# Designing a nanobody against a Pyramidobacter DUF559 domain-containing protein

The target, a DUF559 domain-containing protein from Pyramidobacter: MLKNDFAKSISKNTDESFELEFAFAAPERRWRADIAFPRVKVAVEIDGGTWTLGRHNRPGSVLKDMEKGNGYATRGWLVFHAPWEWIEDGEKVSELKEAVCKAIEKRQIEIFYGLGR

The starting nanobody, numbered sequentially along the chain: QVQLVESGGGSVQAGGSLRLSCAASGYTSNIKDLGWFRQAPGKEREGVAALLLRRGATYYADSVKGRFTVSLDNAKNTVYLQMNSLKPEDTALYYCAATYSSEGSDYGREYDDYWGQGTQVTVSA

Predicted structure:
């Protein structure tokens, strides 16, 4: 599975465990992150479609996306969004992996320095 | 499971240098992060320098950046803190700390922290 392979690559490069379909807002809401690194609160949402199949063609789903986005924000998550086409593009997937790894790294140092308190 | 032992502390005049060592022993293969903290009397312990081992990234507190350097001798499982241009405000008990992942899975890792007992650094004016 492309999501699993992508997440495993990041996990190996950062030593952070991941979960697929992670319930980041339980029990208050049933929202799930496609890929989550819960200790560092980094998530990756991978869209399954283009504009013709995506949420931008349906106003109700756009509003639900905004609510979910605010749900992440109020819970301290960093969220990356990518279309699945990027996951299949060698250059785009490499750029995305590096960006996510750097976000994880920044959170890792924040956690590490927090041990002192 | 993991023991951290600091050494190299002492007294030095302002402007001087010291090198601290932190030797890691025990089940060291799952150490993911290593670094240095310090605590002056009456203050909270603060992070000084960190080495995130997987990616080799180093980080420094703003107060020591450019003066302190963290490095690793992989063969000896020893992390060093080279402290140059020391100031009286660097006076503190310096601790080595490590983050350890006891389960090497992509899923459900457990993370623990280990601490050394500290080594005193005293910088006189």
């Amino acid at each position: 599975m492309l999501k699993n392979d992508f997440a495993k690559s990041i996990s190996k490069n950062t030593d952070e465990s991941f979960e697929l379909e992670f319930a980041f807002a339980a029990p208050e809401r049933r929202w799930r992150a496609d890929i989550a690194f819960p200790r560092v609160k980094v998530a990756v949402e991978i869209d399954g479609g283009t504009w013709t199949l995506g949420r931008h063609n349906r106003p109700g789903s756009v509003l639900k996306d905004m609510e979910k986005g605010n749900g992440y924000a109020t819970r301290g998550w960093l969220v990356f969004h990518a279309p699945w086409e990027w996951i299949e593009d060698g250059e785009k997937v490499s750029e995305l992996k590096e960006a996510v790894c750097k976000a994880i790294e920044k959170r890792q140092i924040e956690i590490f320095y927090g041990l002192g308190r | 499971q993991v023991q951290l032992v600091e050494s190299g502390g002492g007294s030095v005049q302002a402007g001087g240098s010291l090198r601290l060592s932190c030797a890691a022993s025990g089940y060291t293969s799952n150490i993911k992060d290593l670094g240095w903290f310090r605590q002056a009397p009456g203050k909270e312990r603060e992070g000084v320098a960190a080495l995130l081992l997987r990616r080799g990234a180093t980080y420094y507190a703003d107060s020591v950046k450019g003066r302190f350097t963290v490095s690793l001798d992989n063969a000896k499982n020893t992390v060093y803190l080279q402290m140059n241009s020391l100031k009286p405000e660097d006076t503190a008990l310096y601790y080595c700390a490590a983050t350890y992942s006891s389960e090497g899975s992509d899923y459900g890792r457990e993370y623990d922290d280990y601490w050394g007992q500290g080594t005193q650094v005293t910088v006189s004016a």

Every structure and every effect on binding described here is a computed prediction, not a measurement.

## Round 1: What do K32H, R55F, R109K and Y111D do together?

Predicted affinity decreases sharply, so the starting design remains the reference. In that design, binder Arg55 in CDR2 forms salt bridges with target Glu98 and Glu105, which phenylalanine cannot make. Lys32 in CDR1 lies against target Asp15, while Arg109 and Tyr111 in CDR3 hydrogen-bond to the target's Asp15–Ser17 loop. The variant cannot be placed reliably, and no single mutation can be blamed.

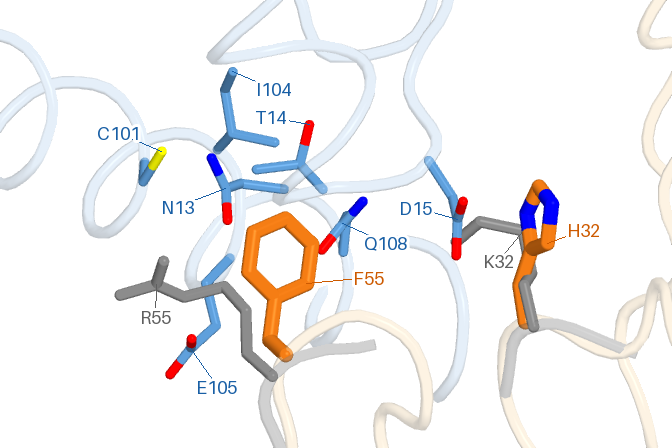
R55F and K32H, laid onto the earlier pose near target Asn13, Asp15 and Glu105, with old side chains gray, new ones orange and target residues blue. The close-ups each come from a single predicted structure, whose polar contacts are dashed; the discussion ignores those that don't recur across predictions.

## Round 2: How does Y59M in CDR2 fare?

It ranks far below the reference. Binder Tyr59 rests on target Glu105 and Ile109, hydrogen-bonds to Glu105 and makes a backbone hydrogen bond with target Tyr113. Methionine is flexible and lacks both ring and hydroxyl, so it may fit this helical surface poorly, although its binding position is too uncertain to tell.

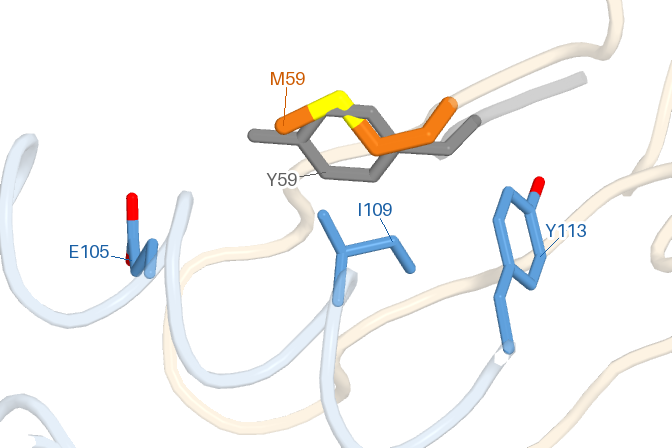
Y59M beside target Glu105, Ile109 and Tyr113.

## Round 3: What follows from R109Q in CDR3?

This mutation is predicted to be severely damaging. Binder Arg109 lies along target Asp15 and Ser17, with a backbone hydrogen bond to Ser17. The variant has no dependable pose, but glutamine is shorter and plausibly covers too little of the loop.

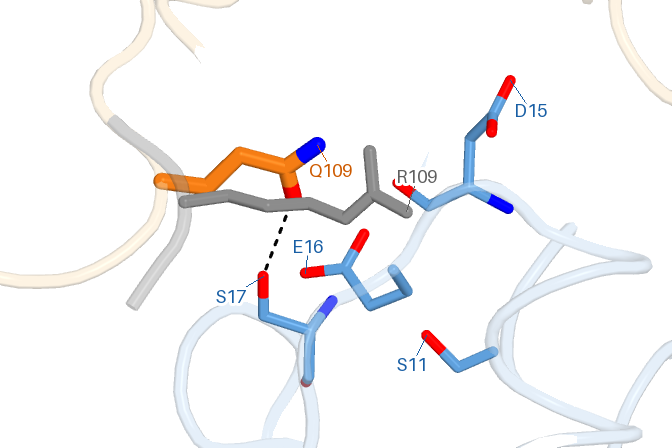
R109Q with target Ser11, Asp15, Glu16 and Ser17.

## Round 4: What is the effect of L34M in CDR1?

L34M is predicted to be tolerated, with no clear gain, and the reference stays. Leucine and methionine both only graze target Phe112. Binder Arg55 gains packing against target Glu105, while binder Ala50, Arg54 and Ala57 each lose a contact. A hydrophobic swap this peripheral seems to matter little.

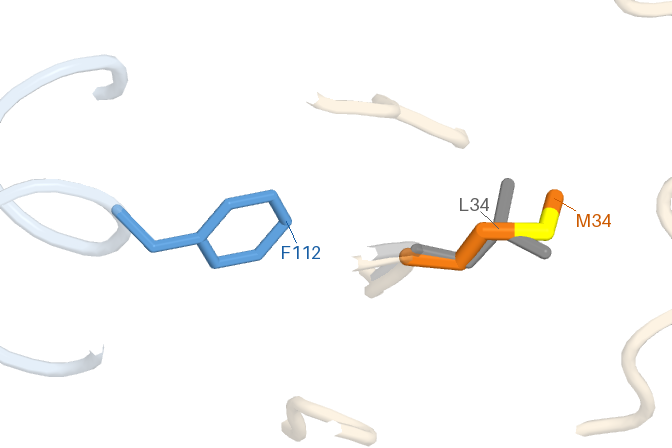
L34M near target Phe112.

## Round 5: What about G35S, one position along?

Predicted affinity decreases steeply. Binder Gly35 makes only glancing contact with target Phe112, and the serine variant has no trustworthy pose. So slight a contact does not explain the loss. One possibility is that the absence of a side chain leaves room for the target's ring.

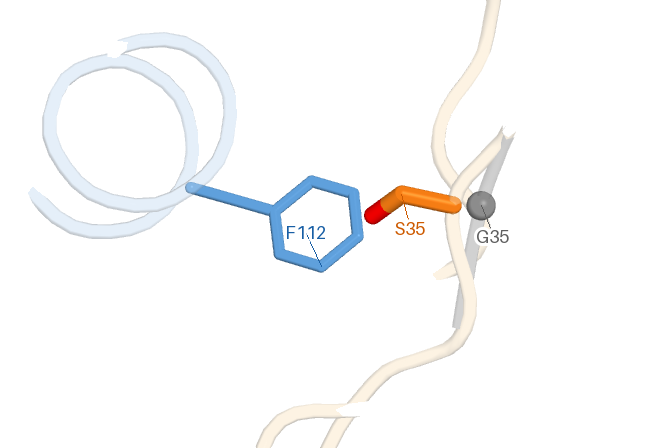
G35S laid onto the earlier pose, near target Phe112.

## Round 6: How does K32S compare with the reference?

It ranks lower. Binder Lys32 lies against target Asp15 but also near the like charge of target Arg39. Serine removes that possible repulsion, yet may be too short to reach the Asp15 loop. This is an inference, since the variant's placement is uncertain.

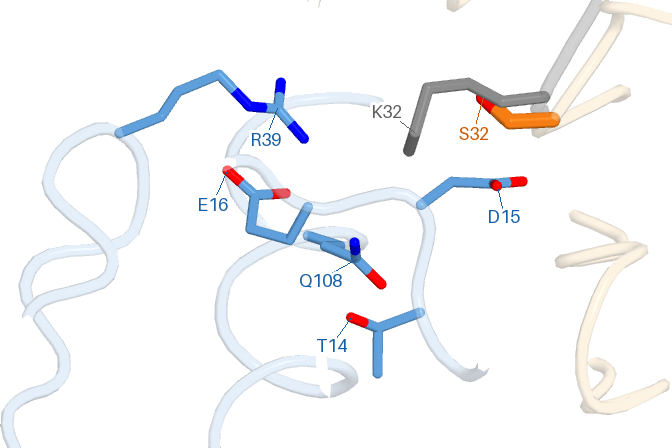
K32S among target Thr14, Asp15, Glu16 and Arg39.

## Round 7: What happens with R109S?

The variant ranks much lower and cannot be positioned with confidence. Serine could in principle keep the backbone hydrogen bond to target Ser17, but offers little to replace arginine's packing on Asp15 and Ser17. As with glutamine, lost side-chain surface is a likely cause.

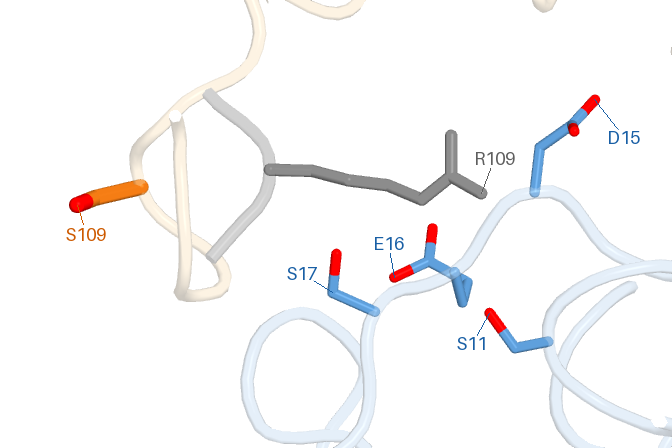
R109S laid onto the earlier pose, with target Asp15, Glu16 and Ser17.

## Round 8: Where does Y59L rank?

Far below the reference. Leucine is hydrophobic enough to suit target Ile109, but it has neither the reach nor the flat face that binder Tyr59 presents to Glu105 and Ile109. No reliable complex emerges, and the result suggests that hydrophobicity alone is insufficient.

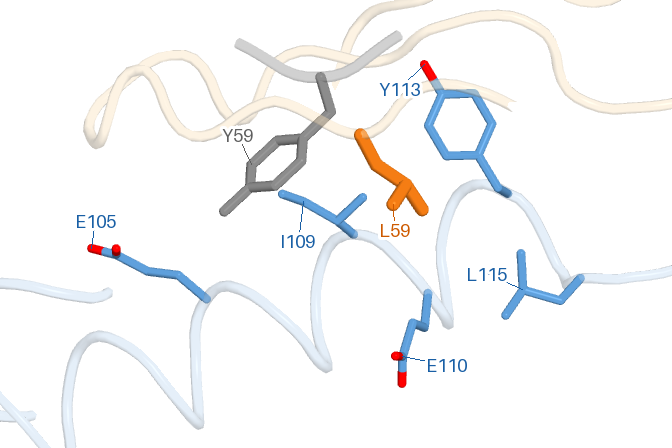
Y59L with target Glu105, Ile109 and Tyr113.

## Round 9: And Y59I?

Y59I is predicted to be highly damaging, again leaving the pose unresolved. Isoleucine branches close to the backbone and probably cannot span target Glu105 and Ile109 as tyrosine does. The nonaromatic replacements agree in pointing to a need for the ring's size and shape.

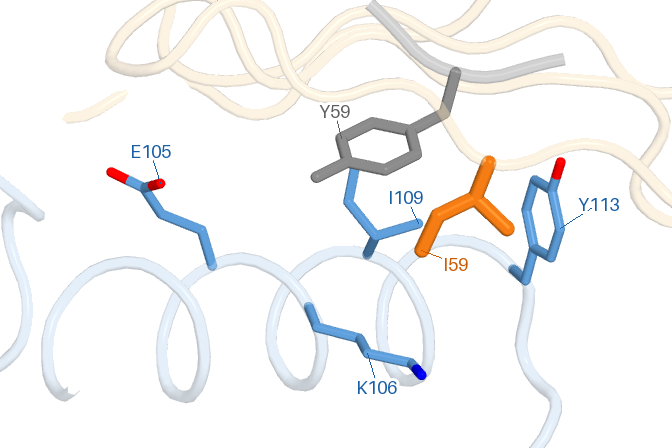
Y59I with target Glu105, Lys106, Ile109 and Tyr113.

## Round 10: What does Y107G do in CDR3?

Predicted affinity increases, and this variant becomes the reference. Binder Tyr107 hydrogen-bonded to target Asn4 and leaned on Phe18, whereas glycine makes no consistent contact here. Elsewhere, binder Lys32 gains a salt bridge with target Glu16, and Arg54 loses its hydrogen bond to the backbone of target Lys12. These contacts do not readily explain the gain; glycine may let CDR3 adopt a more comfortable shape.

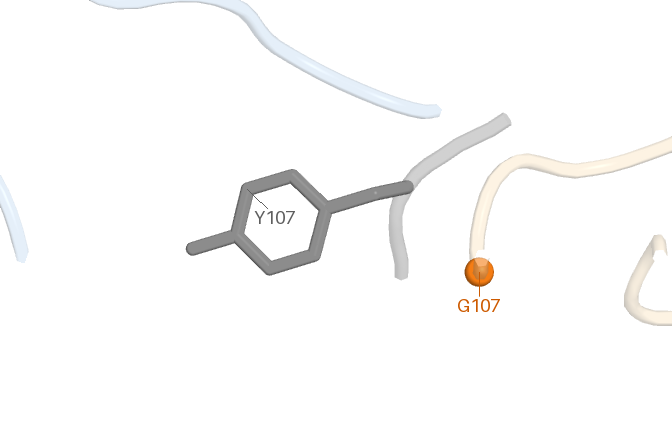
Y107G, with the old binder laid onto the new pose and no target residue close enough to be drawn.

## Round 11: How does G35D fare?

It ranks far lower than the Y107G reference, with no credible pose. Aspartate adds bulk and charge where binder Gly35 just brushes the hydrophobic ring of target Phe112. Taken with serine, this suggests there is little room for a side chain, or at least a polar one.

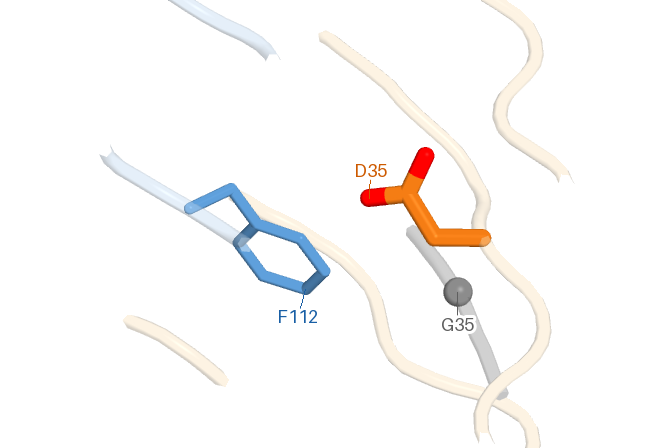
G35D near target Phe112.

## Round 12: What comes of combining K32N, L34I, L52N and A57G?

Predicted affinity decreases, and the set is dropped. Binder Asn32 only skims target Asp15, giving up lysine's packing there and its salt bridge with Glu16. In CDR2, Asn52 retains a faint contact with target Glu105, while Gly57 loses alanine's packing on it. Ile34 has no lasting contact. The nanobody also shifts, losing framework contacts from Phe37 to target Leu115 and Gly116, and from Arg45 to Gly116. Several small losses may add up.

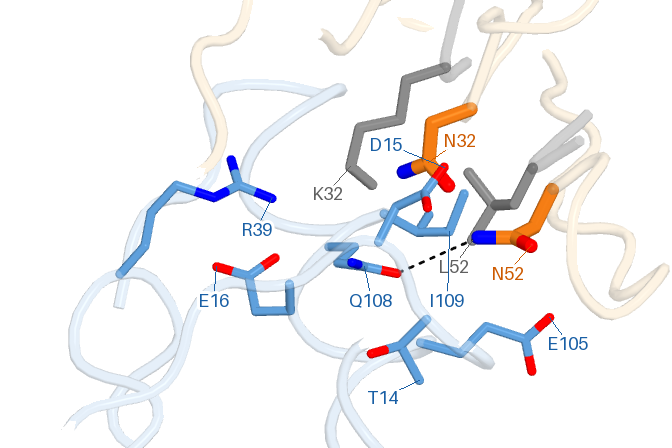
K32N and L52N with target Asp15, Glu16, Arg39, Glu105 and Ile109.

## Round 13: What about D33Y, L34I, L52K and A98Q?

Together they are predicted to be very damaging. In the reference, binder Asp33 sits against target Phe112, which Leu34 and CDR3's Ala98 touch lightly, and Leu52 grazes target Glu105, Gln108 and Ile109. Tyrosine, lysine and glutamine might crowd this helix, but the variant's pose is unreliable and the mutations cannot be judged separately.

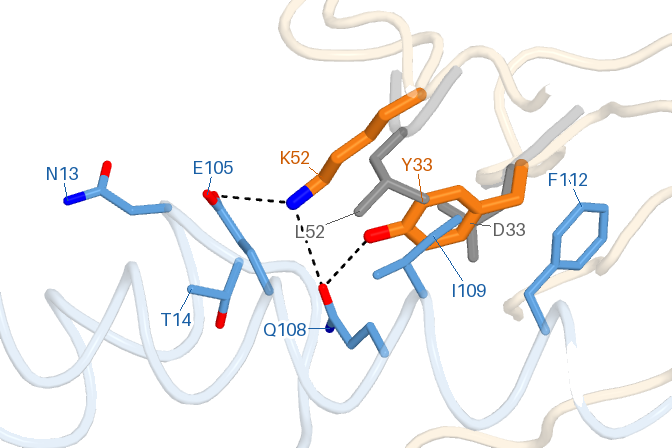
D33Y and L52K with target Glu105, Gln108, Ile109 and Phe112.

## Round 14: What is the effect of G108Q in CDR3?

G108Q is predicted to be advantageous and joins Y107G in the reference. Binder Gly108 had no stable contact, whereas glutamine hydrogen-bonds to target Ser17. Binder Arg55 also picks up packing against target Asn13. A long, neutral polar side chain seems well suited to the hydrogen-bonding groups along this loop.

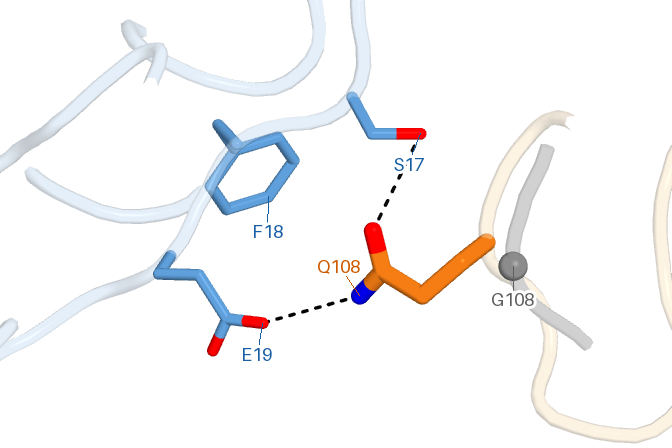
G108Q beside target Ser17, Phe18 and Glu19.

## Round 15: How does R109Y compare?

It ranks higher and is carried forward. In the reference, binder Arg109 lies on target Asp15 and Glu16 and forms a salt bridge with Asp15. Tyrosine gives up the bridge but keeps the packing, extends it to Ser11 and preserves the backbone hydrogen bond to Ser17. Binder Asp106 gains a salt bridge with target Lys8, and Leu52 settles against target Ile109, while Arg55 loses its contact with Asn13.

A large, flat group may matter more here than positive charge. That would fit the glutamine and serine results, although those came before CDR3 had changed.

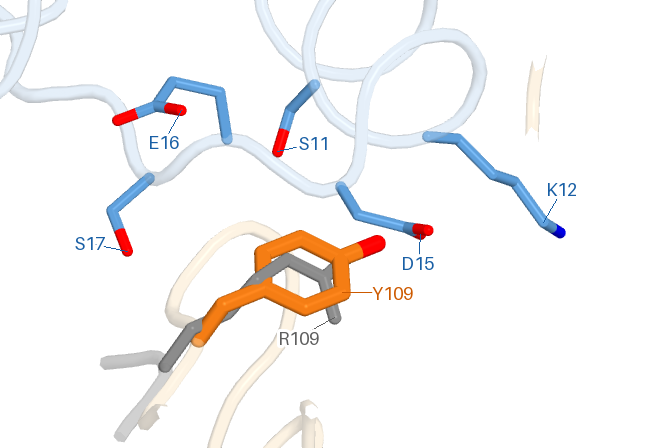
R109Y with target Ser11, Asp15, Glu16 and Ser17.

## Round 16: What does L34I do alone?

Predicted affinity is essentially unchanged, so binder Leu34 stays. Isoleucine touches target Phe112 as lightly as leucine does. This suggests that L34I was not the main cause of the losses in rounds 12 and 13.

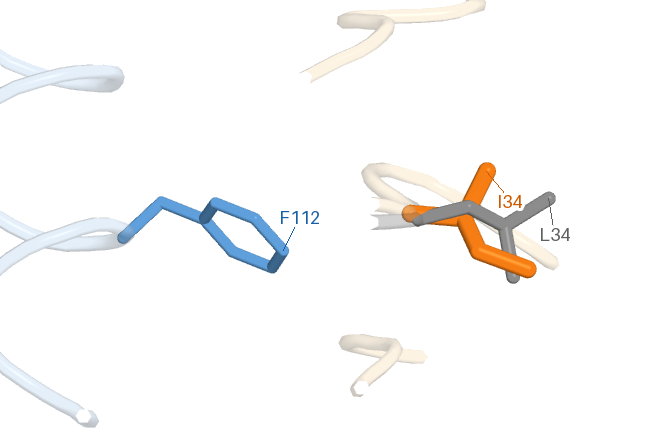
L34I near target Phe112.

## Round 17: What happens with K32Q, D33I, R54K and D106E?

Predicted affinity increases, and all four enter the reference. Binder Gln32 still lies against target Asp15, adds hydrogen bonds to the backbone of Thr14 and Asp15, and puts no positive charge near Arg39. Ile33 replaces a carboxylate with a hydrophobic group beside target Phe112 and also reaches target Gln108.

Binder Lys54 keeps the salt bridge with Asp15 and trades packing on Thr14 for a hydrogen bond to the backbone of target Lys12. Glu106 preserves the salt bridge with target Lys8. Elsewhere, binder Leu52 and Arg55 gain packing, Tyr109 loses contact with target Ser11, and Tyr59 loses its hydrogen bond to Glu105, which suggests that bond is dispensable. The changes at 32 and 33 look chemically favorable, but the gain belongs to the set.

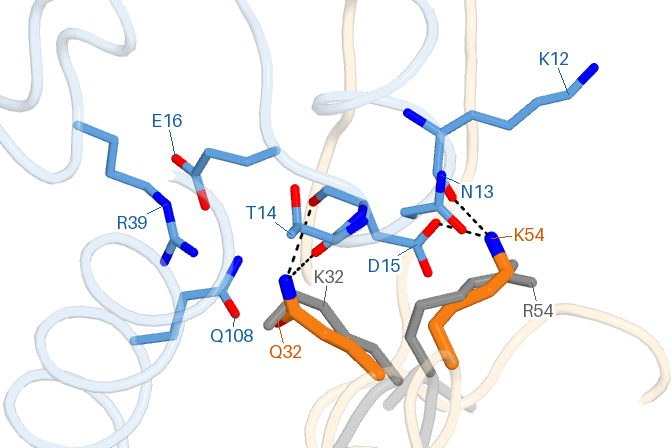
R54K and K32Q with target Lys12, Asn13, Thr14, Asp15 and Arg39.

## Round 18: What do I33E, Y59I, S101K and Y109A do together?

The combination ranks far lower and is not kept. Binder Glu33 returns a charge to the vicinity of target Phe112 and loses contact with target Gln108. Ile59 packs against target Ile109 and Tyr113, but loses the contact with Lys106 and the backbone hydrogen bond to Tyr113. Ala109 only brushes target Ser17, giving up tyrosine's hold on that loop.

In CDR3, Lys101 replaces a serine already hydrogen-bonded to target Asp15, adding a salt bridge there and a hydrogen bond to Ser17. Nearby, binder Gln32 exchanges its Thr14 bond and Asp15 packing for a hydrogen bond to target Arg39. The new polar contacts apparently do not compensate for the losses. Removing both tyrosines is a plausible cause, given the earlier single mutations, but is not isolated here.

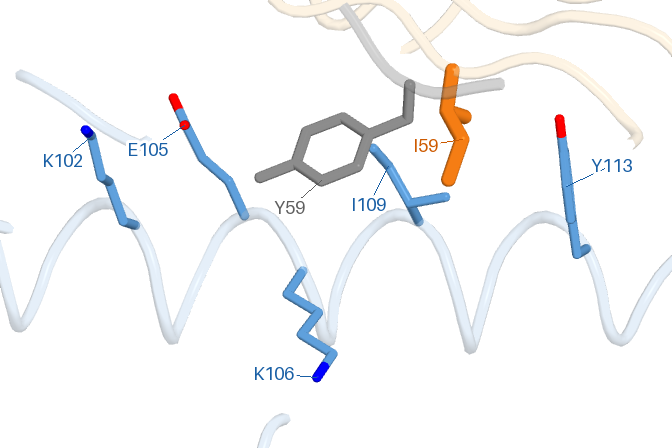
Y59I with target Glu105, Lys106, Ile109 and Tyr113.

## Which design ranks highest overall?

The round 17 design does, ranking far above the start with a confidently predicted interface. It carries K32Q, D33I, R54K, D106E, Y107G, G108Q and R109Y.

Its sequence: QVQLVESGGGSVQAGGSLRLSCAASGYTSNIQILGWFRQAPGKEREGVAALLLKRGATYYADSVKGRFTVSLDNAKNTVYLQMNSLKPEDTALYYCAATYSSEGSEGQYEYDDYWGQGTQVTVSA

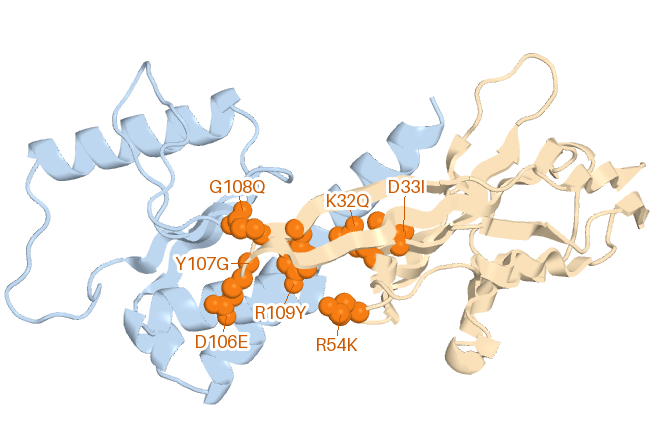
The final complex, with the target pale blue, the binder pale orange and side chains that differ from the start as orange spheres.

## What does this target want from a binder?

Along the target's Glu105–Gly116 helical stretch, the predictions favor close, largely nonpolar packing. Binder Ile33, Phe37, Ala50 and Ala97 surround target Phe112, Leu52 and Tyr59 cover target Ile109, and framework Arg45 and Trp115 meet the end of the helix. Tyrosine is preferred at binder position 59 and glycine at 35, while 34 accepts leucine, methionine or isoleucine.

Around the target's Asp15–Phe18 loop, they favor hydrogen bonds to the backbone, supplied by binder Gln32, Gly107, Gln108, Tyr109 and Tyr111. Single mutations support glycine at 107, a polar side chain such as glutamine at 108 and a broad ring at 109. The best design also pairs opposite charges: binder Lys54 with target Asp15, Arg55 with Glu98 and Glu105, and Glu106 with Lys8. None of those pairs was tested alone.

The predictions argue against aliphatic replacements at binder position 59, serine or aspartate at 35, smaller polar residues at 109 and a short side chain at 32.